The binder covered a patch of strands and loops on a cupin domain-containing protein from the Terrabacteria group, where aromatic and aliphatic side chains lay among polar and charged ones. All structures and binding effects described here were computed, not measured.

Target: MMFKKIIIPKEELQFRQDGFDNKYLINEGSRAIGLFAISKNQEIPAQISAQDVCFFIIEGNIEVMLDDKNFNMKEGELLLIPKQTAYTVKMIEDTKFLTVRM

Starting design, a 77-residue minibinder: GLTEEQLKLLEKYAKRFKESFENEPDPKKRNFYASLSNEQLKGLVNGWTKESIEFFIKYGNLTEEQKKFLEKIRDEQ

Backbone model:
């Protein structure tokens, strides 16, 4: 899809007033790379992923709760969440982030 | 499958999510998920377990059309 091209992830996304913006760079059943832009104070619903998940913060700040622990993540930080783990995510600021499911 | 403990924690977090929007005075923030398109919903739940989609349907403050769409996504797993 976007192979053999340099991508600037933050330029692929716009913050929206009426929802979030997202784009999948790869979305092939057993693997996915997604880009998201979600506004401050929004919360991603609780989930358990069938796959290991990587969160990488492109810009902004999030709070991740898993196993009753809080992780605060800012630009340039990365968190690996094993499959079969319940977690939630809250946008502390307007945030752009990348996910990998593998 | 998911263990009883994983399901309990998932439901605990899903109920906190419901409580947060029930207590939210700003209608735009409270209805954020009810305004999502089917494409946005599909992108959001991509890679979720069936049980996670079920709890989002139950607790997510979604329209009936969105619930029906997510039931289809859940059943395609």
């Amino acid at each position: 899809m976007m192979f053999k091209k340099i991508i600037i992830p933050k330029e692929e996304l716009q913050f929206r007033q009426d929802g979030f913006d997202n784009k999948y760079l790869i979305n092939e059943g057993s693997r996915a790379i997604g880009l998201f832009a979600i506004s401050k104070n929004q919360e991603i619903p609780a989930q358990i992923s069938a796959q290991d998940v990587c969160f990488f913060i492109i810009e902004g700040n999030i709070e991740v709760m898993l196993d009753d622990k809080n992780f605060n993540m800012k630009e340039g930080e990365l968190l690996l969440i094993p499959k079969q783990t319940a977690y939630t995510v809250k946008m502390i600021e307007d945030t752009k982030f990348l996910t990998v499911r593998m | 499958g998911l263990t009883e403990e994983q399901l309990k924690l998932l439901e605990k977090y899903a109920k906190r999510f419901k409580e947060s929007f029930e207590n939210e005075p700003d209608p735009k923030k409270r209805n954020f998920y009810a305004s999502l398109s089917n494409e946005q919903l599909k992108g959001l739940v991509n890679g979720w377990t069936k049980e996670s989609i079920e709890f989002f349907i139950k607790y997510g403050n979604l329209t009936e059309e969105q619930k029906k769409f997510l039931e289809k996504i859940r059943d395609e797993q």

Each step edited the reference, meaning the best design so far. Edited residues belong to the binder, and the residues they touched belong to the target.

Step 1 combined Leu10→Tyr and Phe56→Arg. Leu10, in helix 1, had rested against Ala46, Gln47 and Ile48, and Phe56, in helix 4, against Pro45. The pair was predicted to be severely damaging. No reliable complex emerged, perhaps because larger or more polar groups suited this nonpolar packing poorly.

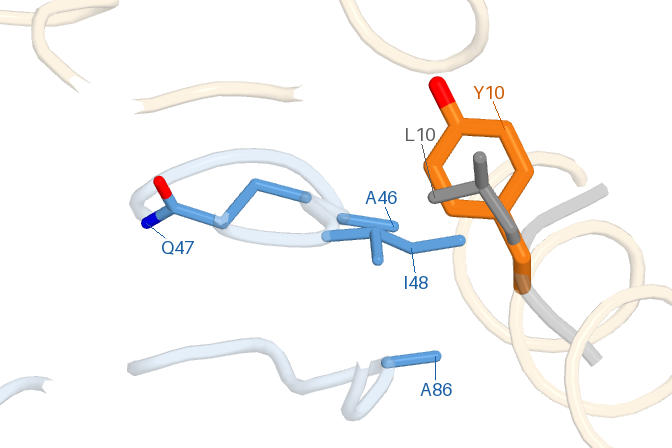
Leu10→Tyr beside target Ala46, Gln47, Ile48 and Ala86, with the old side chain gray, the new one orange and target residues blue. In every panel, a dashed line is a polar contact in that particular model; the text counts only contacts that most of the models share.

Step 2 made Gln6→Glu and Asn46→Lys. Gln6, in helix 1, had hydrogen-bonded to the Gln84 backbone. The loop residue Asn46 had touched Tyr24 and bonded to Asn27 and, through its backbone, Arg101. The variant was more likely to bind, by the model, and became the reference. Lys46 kept those contacts, added packing against Asn27 and Ala32, and bonded to the Gly29 backbone. Glu6 met Thr85 and bonded to the Ala86 backbone, though near the like-charged Asp67. Lysine's reach plausibly helped, but the credit could not be divided.

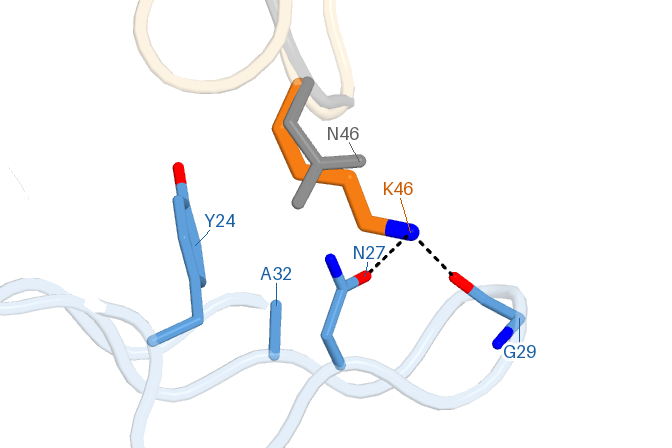
Asn46→Lys with target Tyr24, Asn27, Gly29 and Ala32.

In step 3 came Ser20→Phe in helix 1 and Lys29→Arg in helix 2. The old residues had only grazed Glu43 and Gln42, respectively. Together the edits were computed to be strongly unfavorable. Arg29 leaned on Asn41, while Phe20 merely brushed Asn41 and Glu43, so the ring apparently found little to bury itself against.

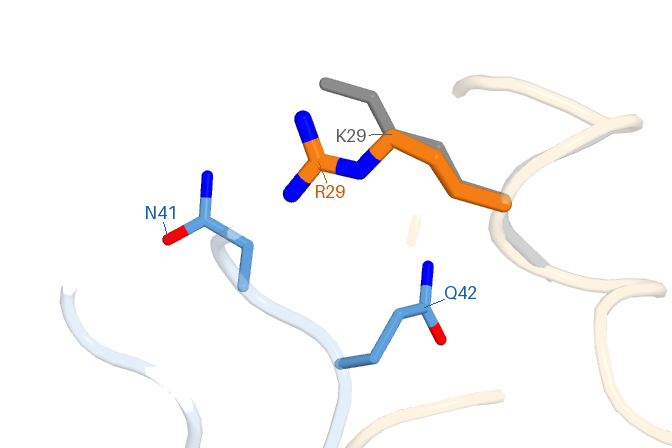
Lys29→Arg with target Asn41 and Gln42.

Step 4 tried Tyr13→Phe and Tyr33→His. Tyr13, in helix 1, had nestled among Ala46, Met65, Ala86 and Tyr87 and bonded to the Asp68 backbone. Tyr33, in helix 2, had lain against Glu43 and Pro45 and bonded to the Glu43 backbone. The model made this variant much less likely to bind. Phe13 kept the packing but lacked the hydroxyl for the bond, His33 lost its packing with Glu43, and the binder's Glu6 lost its contacts. Any of these losses may have contributed.

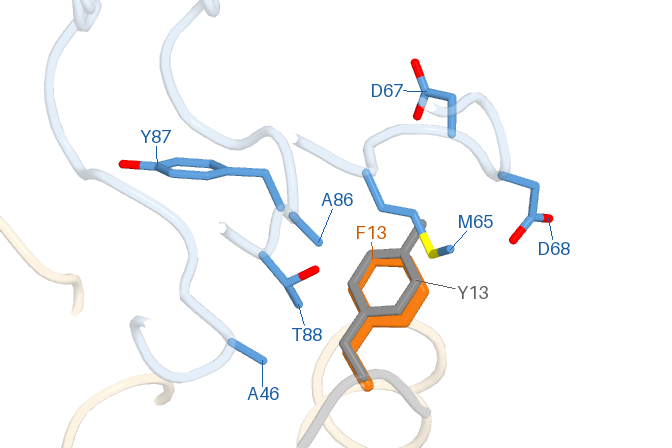
Tyr13→Phe with target Met65, Asp68, Ala86 and Tyr87.

Step 5 paired Leu10→Phe with Arg16→Phe, both in helix 1. Leu10 had sat against Ala46, Gln47 and Ile48, while Arg16 had touched Met65 and formed a salt bridge with Glu43. The predicted damage was large. The binder found no dependable placement. Both aromatic replacements at position 10 had now fared badly, suggesting limited room, although neither came alone and this variant also gave up a charge pair.

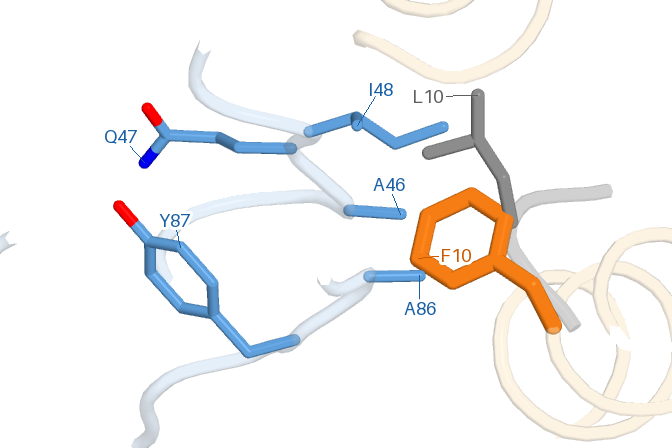
Leu10→Phe with target Ala46, Gln47 and Ile48.

Step 6 introduced Arg16→His and Lys29→Gln, replacing the partner of Glu43 and Met65 and the lysine that skimmed Gln42. The result was computed to be highly unfavorable. Gln29 bonded to Gln42, but His16 held no lasting contact, and the binder's Glu6 again came away. Removing positive charge near the acidic Glu43 was a plausible cause.

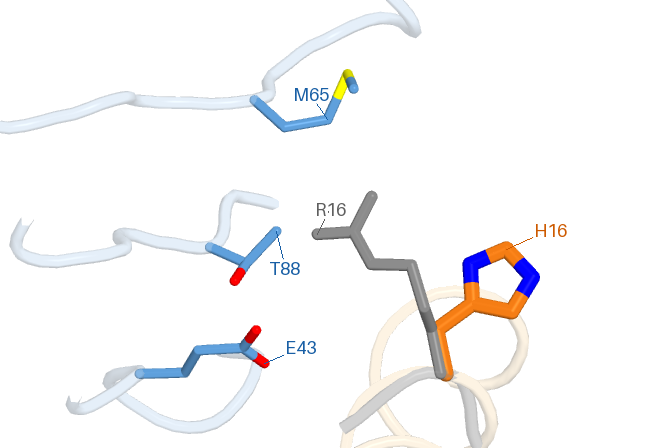
Arg16→His with target Glu43, Met65 and Thr88.

Step 7 changed two loop residues, Lys46→Ser and Trp48→His. Lys46 had reached from Tyr24 and Asn27 to Gly29 and Ala32. Trp48 had covered Pro45 and Gln47, bonding to the latter. Binding became far less likely, by the model. Ser46 still bonded to Asn27 but fell short of Gly29 and Ala32, and His48 left Pro45 while gaining a bond to Arg101. The shorter reach at position 46 may have contributed.

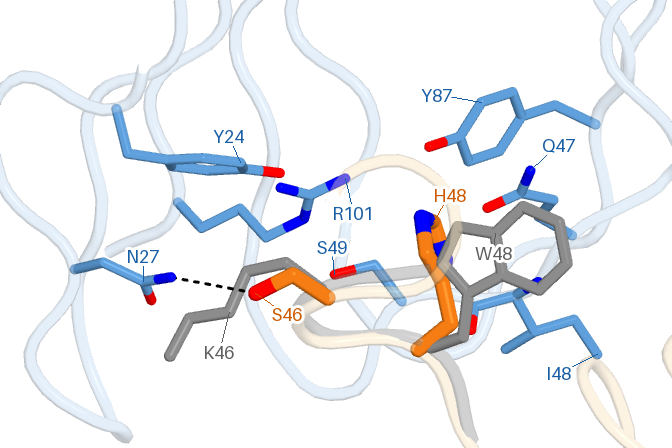
Lys46→Ser and Trp48→His with target Tyr24, Asn27, Gln47 and Arg101.

Step 8 was Thr49→Ser alone. This loop threonine had touched Ile48 and Ala50 and hydrogen-bonded to the Ile48 backbone. The edit was predicted to be damaging. Serine preserved the bonding but lost Ala50, which suggested that threonine's methyl group supplied useful packing.

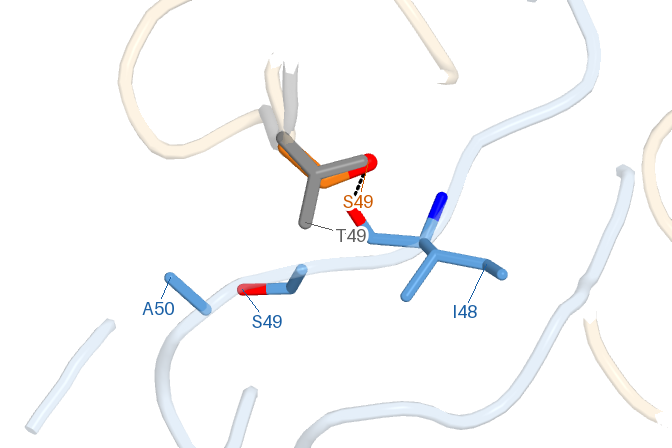
Thr49→Ser with target Ile48, Ser49 and Ala50.

Step 9 isolated Ser20→Phe, where serine had lightly touched Glu43. It was computed to be strongly unfavorable. The ring only grazed Asn41, and the binder's Gln40 lost a backbone bond to target Asn22. A bulky hydrophobe seemed ill suited to this polar edge, and could by itself have accounted for step 3.

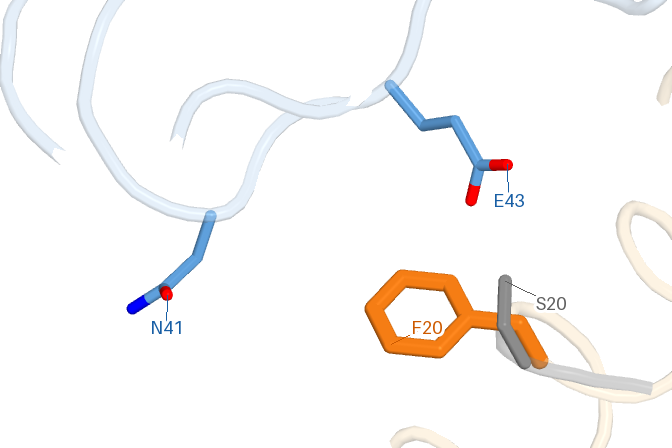
Ser20→Phe with target Asn41 and Glu43.

Step 10 brought Lys12→Asn and Phe32→Asp. Lys12, in helix 1, had formed a salt bridge with Asp68, and Phe32, in helix 2, had lain across Gly19, Phe20 and Gln42. The modelled chance of binding fell steeply. No trustworthy arrangement was found, probably because a charge pair vanished just as a carboxylate replaced a ring on a largely nonpolar patch.

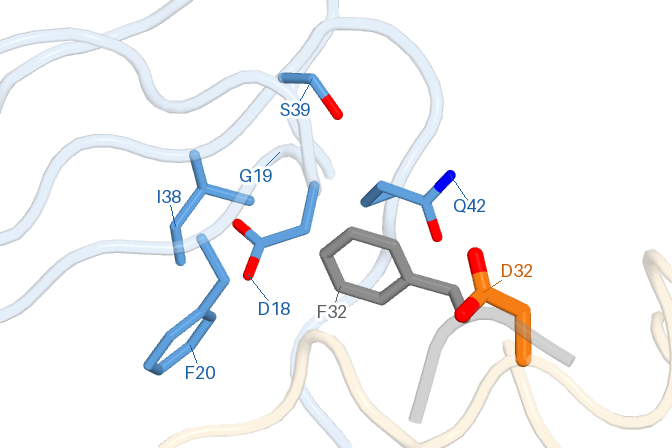
Phe32→Asp, overlaid on the reference pose, with target Asp18, Gly19, Phe20 and Gln42.

Step 11 tested Lys46→Leu, at the residue spanning Tyr24, Asn27, Gly29 and Ala32. The change was computed to be unfavorable. Leucine retained only the Tyr24 contact and the backbone bond to Arg101. Taken with asparagine and serine, this suggested that the site rewarded both length and a hydrogen-bonding tip.

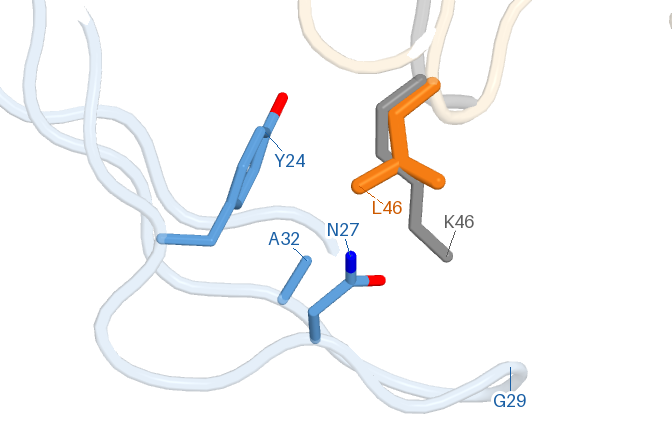
Lys46→Leu with target Tyr24, Asn27, Gly29 and Ala32.

Step 12 joined Leu2→Ile and Glu24→Ser, both in loops. Leu2 had touched Ile48 and Gln84, whereas Glu24 had no stable partner. The pair was predicted to be advantageous and was carried into the reference. Ile2 kept the same neighbors and Ser24 stayed free, so local contacts did not explain the gain. Elsewhere, the binder's Tyr13 and Leu44 met target Thr88 and Pro45, respectively, and its Lys29 bonded to the target's Asn41 backbone.

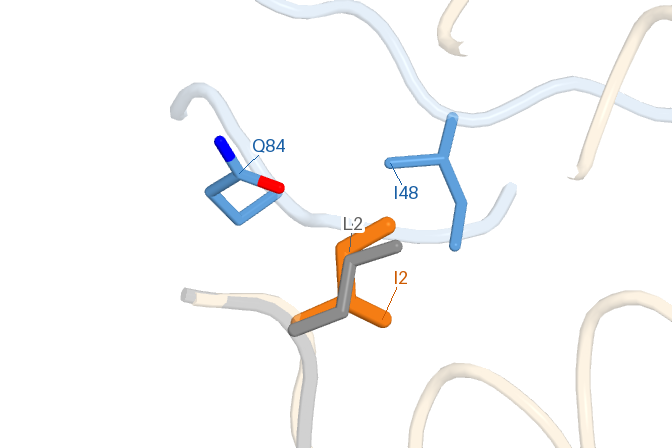
Leu2→Ile with target Ile48 and Gln84.

In step 13, Trp48→Ile replaced the ring that had covered Pro45 and Gln47 and bonded to Gln47. This design was more likely to bind, by the model, and became the reference. Isoleucine kept only the packing against Gln47. A compact branched residue may have suited the loop better, but the contacts themselves offered no explanation.

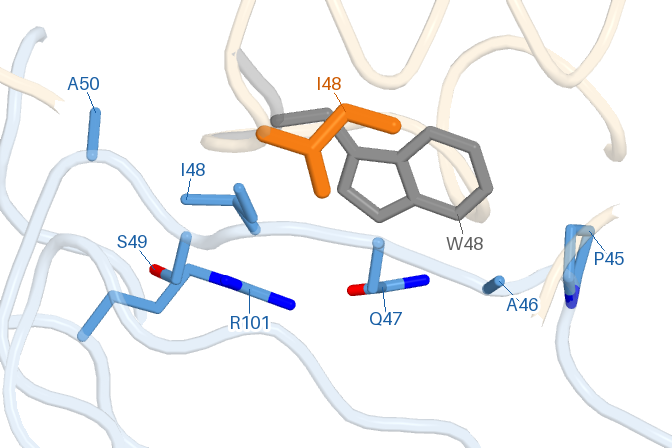
Trp48→Ile with target Pro45, Gln47 and Arg101.

Step 14 applied Ser20→Phe and Lys29→Arg to this reference. Ser20 now bonded to Glu43, while Lys29, though close to the positive Lys90, formed a salt bridge with Glu43 and bonded to the Asn41 backbone. The edits were predicted to be very damaging. The complex could not be placed reliably, consistent with the earlier cost of phenylalanine here. Arginine's own effect remained unknown.

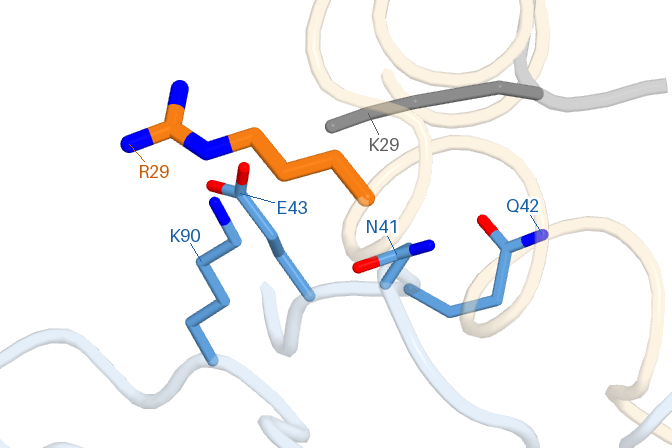
Lys29→Arg, overlaid on the reference pose, with target Asn41, Gln42, Glu43 and Lys90.

Step 15 made Phe32→Ala and Gln40→Phe. Phe32 had covered Gly19, Phe20 and Gln42. Gln40, in helix 3, had lain against Phe20 and bonded to its backbone and to Asp18. The combination was computed to be unfavorable. Ala32 scarcely reached the target, and Phe40 spread over Phe20, Asp21 and Asn22 without glutamine's bonds. The new ring apparently could not repay those losses.

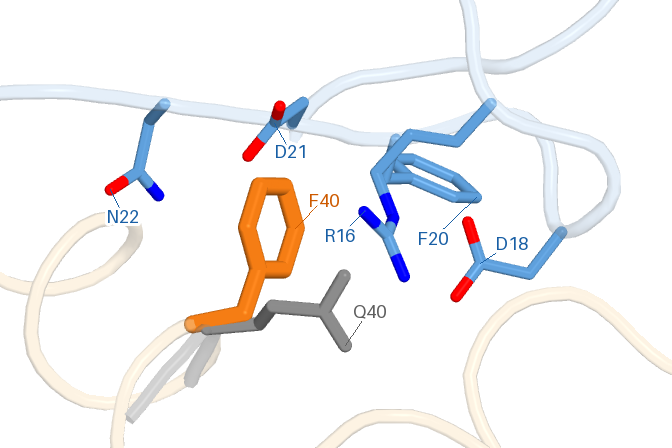
Gln40→Phe with target Asp18, Phe20, Asp21 and Asn22.

Step 16 combined the loop edits Ile2→Val and Gly47→Ala. Ile2 had touched Ile48 and Gln84, and Gly47 had shared a backbone bond with Ala50. By the model, the variant was less likely to bind. Ala47 kept its bond, but Val2 no longer reached Gln84. Either the shorter side chain or reduced loop flexibility could have been responsible.

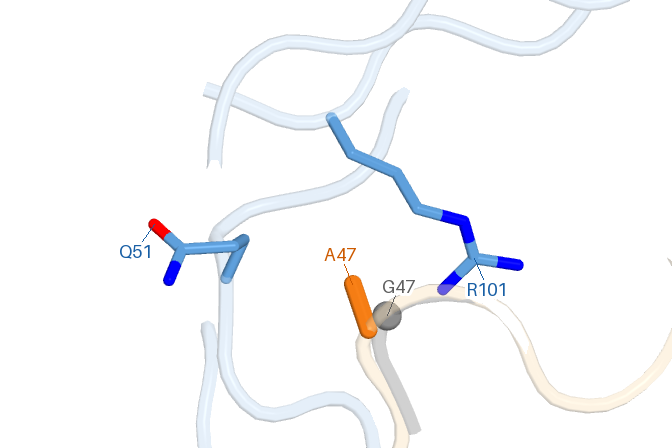
Gly47→Ala with target Gln51 and Arg101.

The best design overall came from step 13 and carried Leu2→Ile, Gln6→Glu, Glu24→Ser, Asn46→Lys and Trp48→Ile. Its interface was modelled with confidence, and it was predicted to be far more likely to bind than the start.

Final design: GITEEELKLLEKYAKRFKESFENSPDPKKRNFYASLSNEQLKGLVKGITKESIEFFIKYGNLTEEQKKFLEKIRDEQ

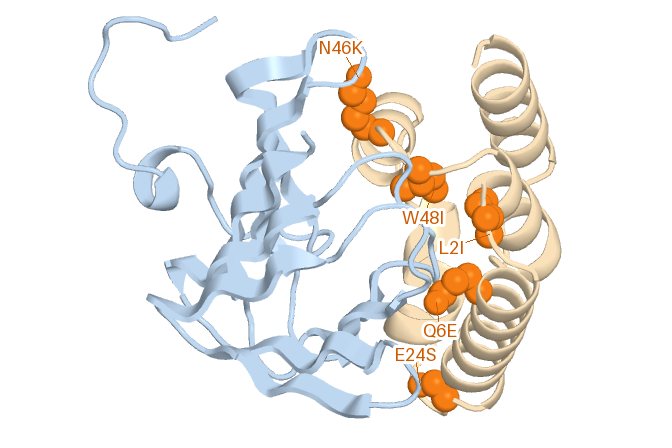
The whole final complex, with the target pale blue, the binder pale orange and side chains that differ from the start as orange spheres.

The predictions favored a binder that covered the target's Phe20 and its Pro45–Ala50 loop with well-fitted side chains. On the binder, single edits supported a long, polar-tipped lysine at 46, compact isoleucine over tryptophan at 48, threonine over serine at 49, and small, polar serine over phenylalanine at 20. Paired edits pointed less firmly to leucine or isoleucine at 2, leucine at 10, tyrosines at 13 and 33 for packing and backbone bonds, phenylalanines at 32 and 56, glutamine at 40 and glycine at 47. They also favored keeping the binder's Lys12, Arg16 and Lys29 positive near target Asp68 and Glu43. The changes to avoid, by the model, were rings at binder positions 10 and 20, charges in place of nonpolar packing, and shorter side chains at 46 and 49.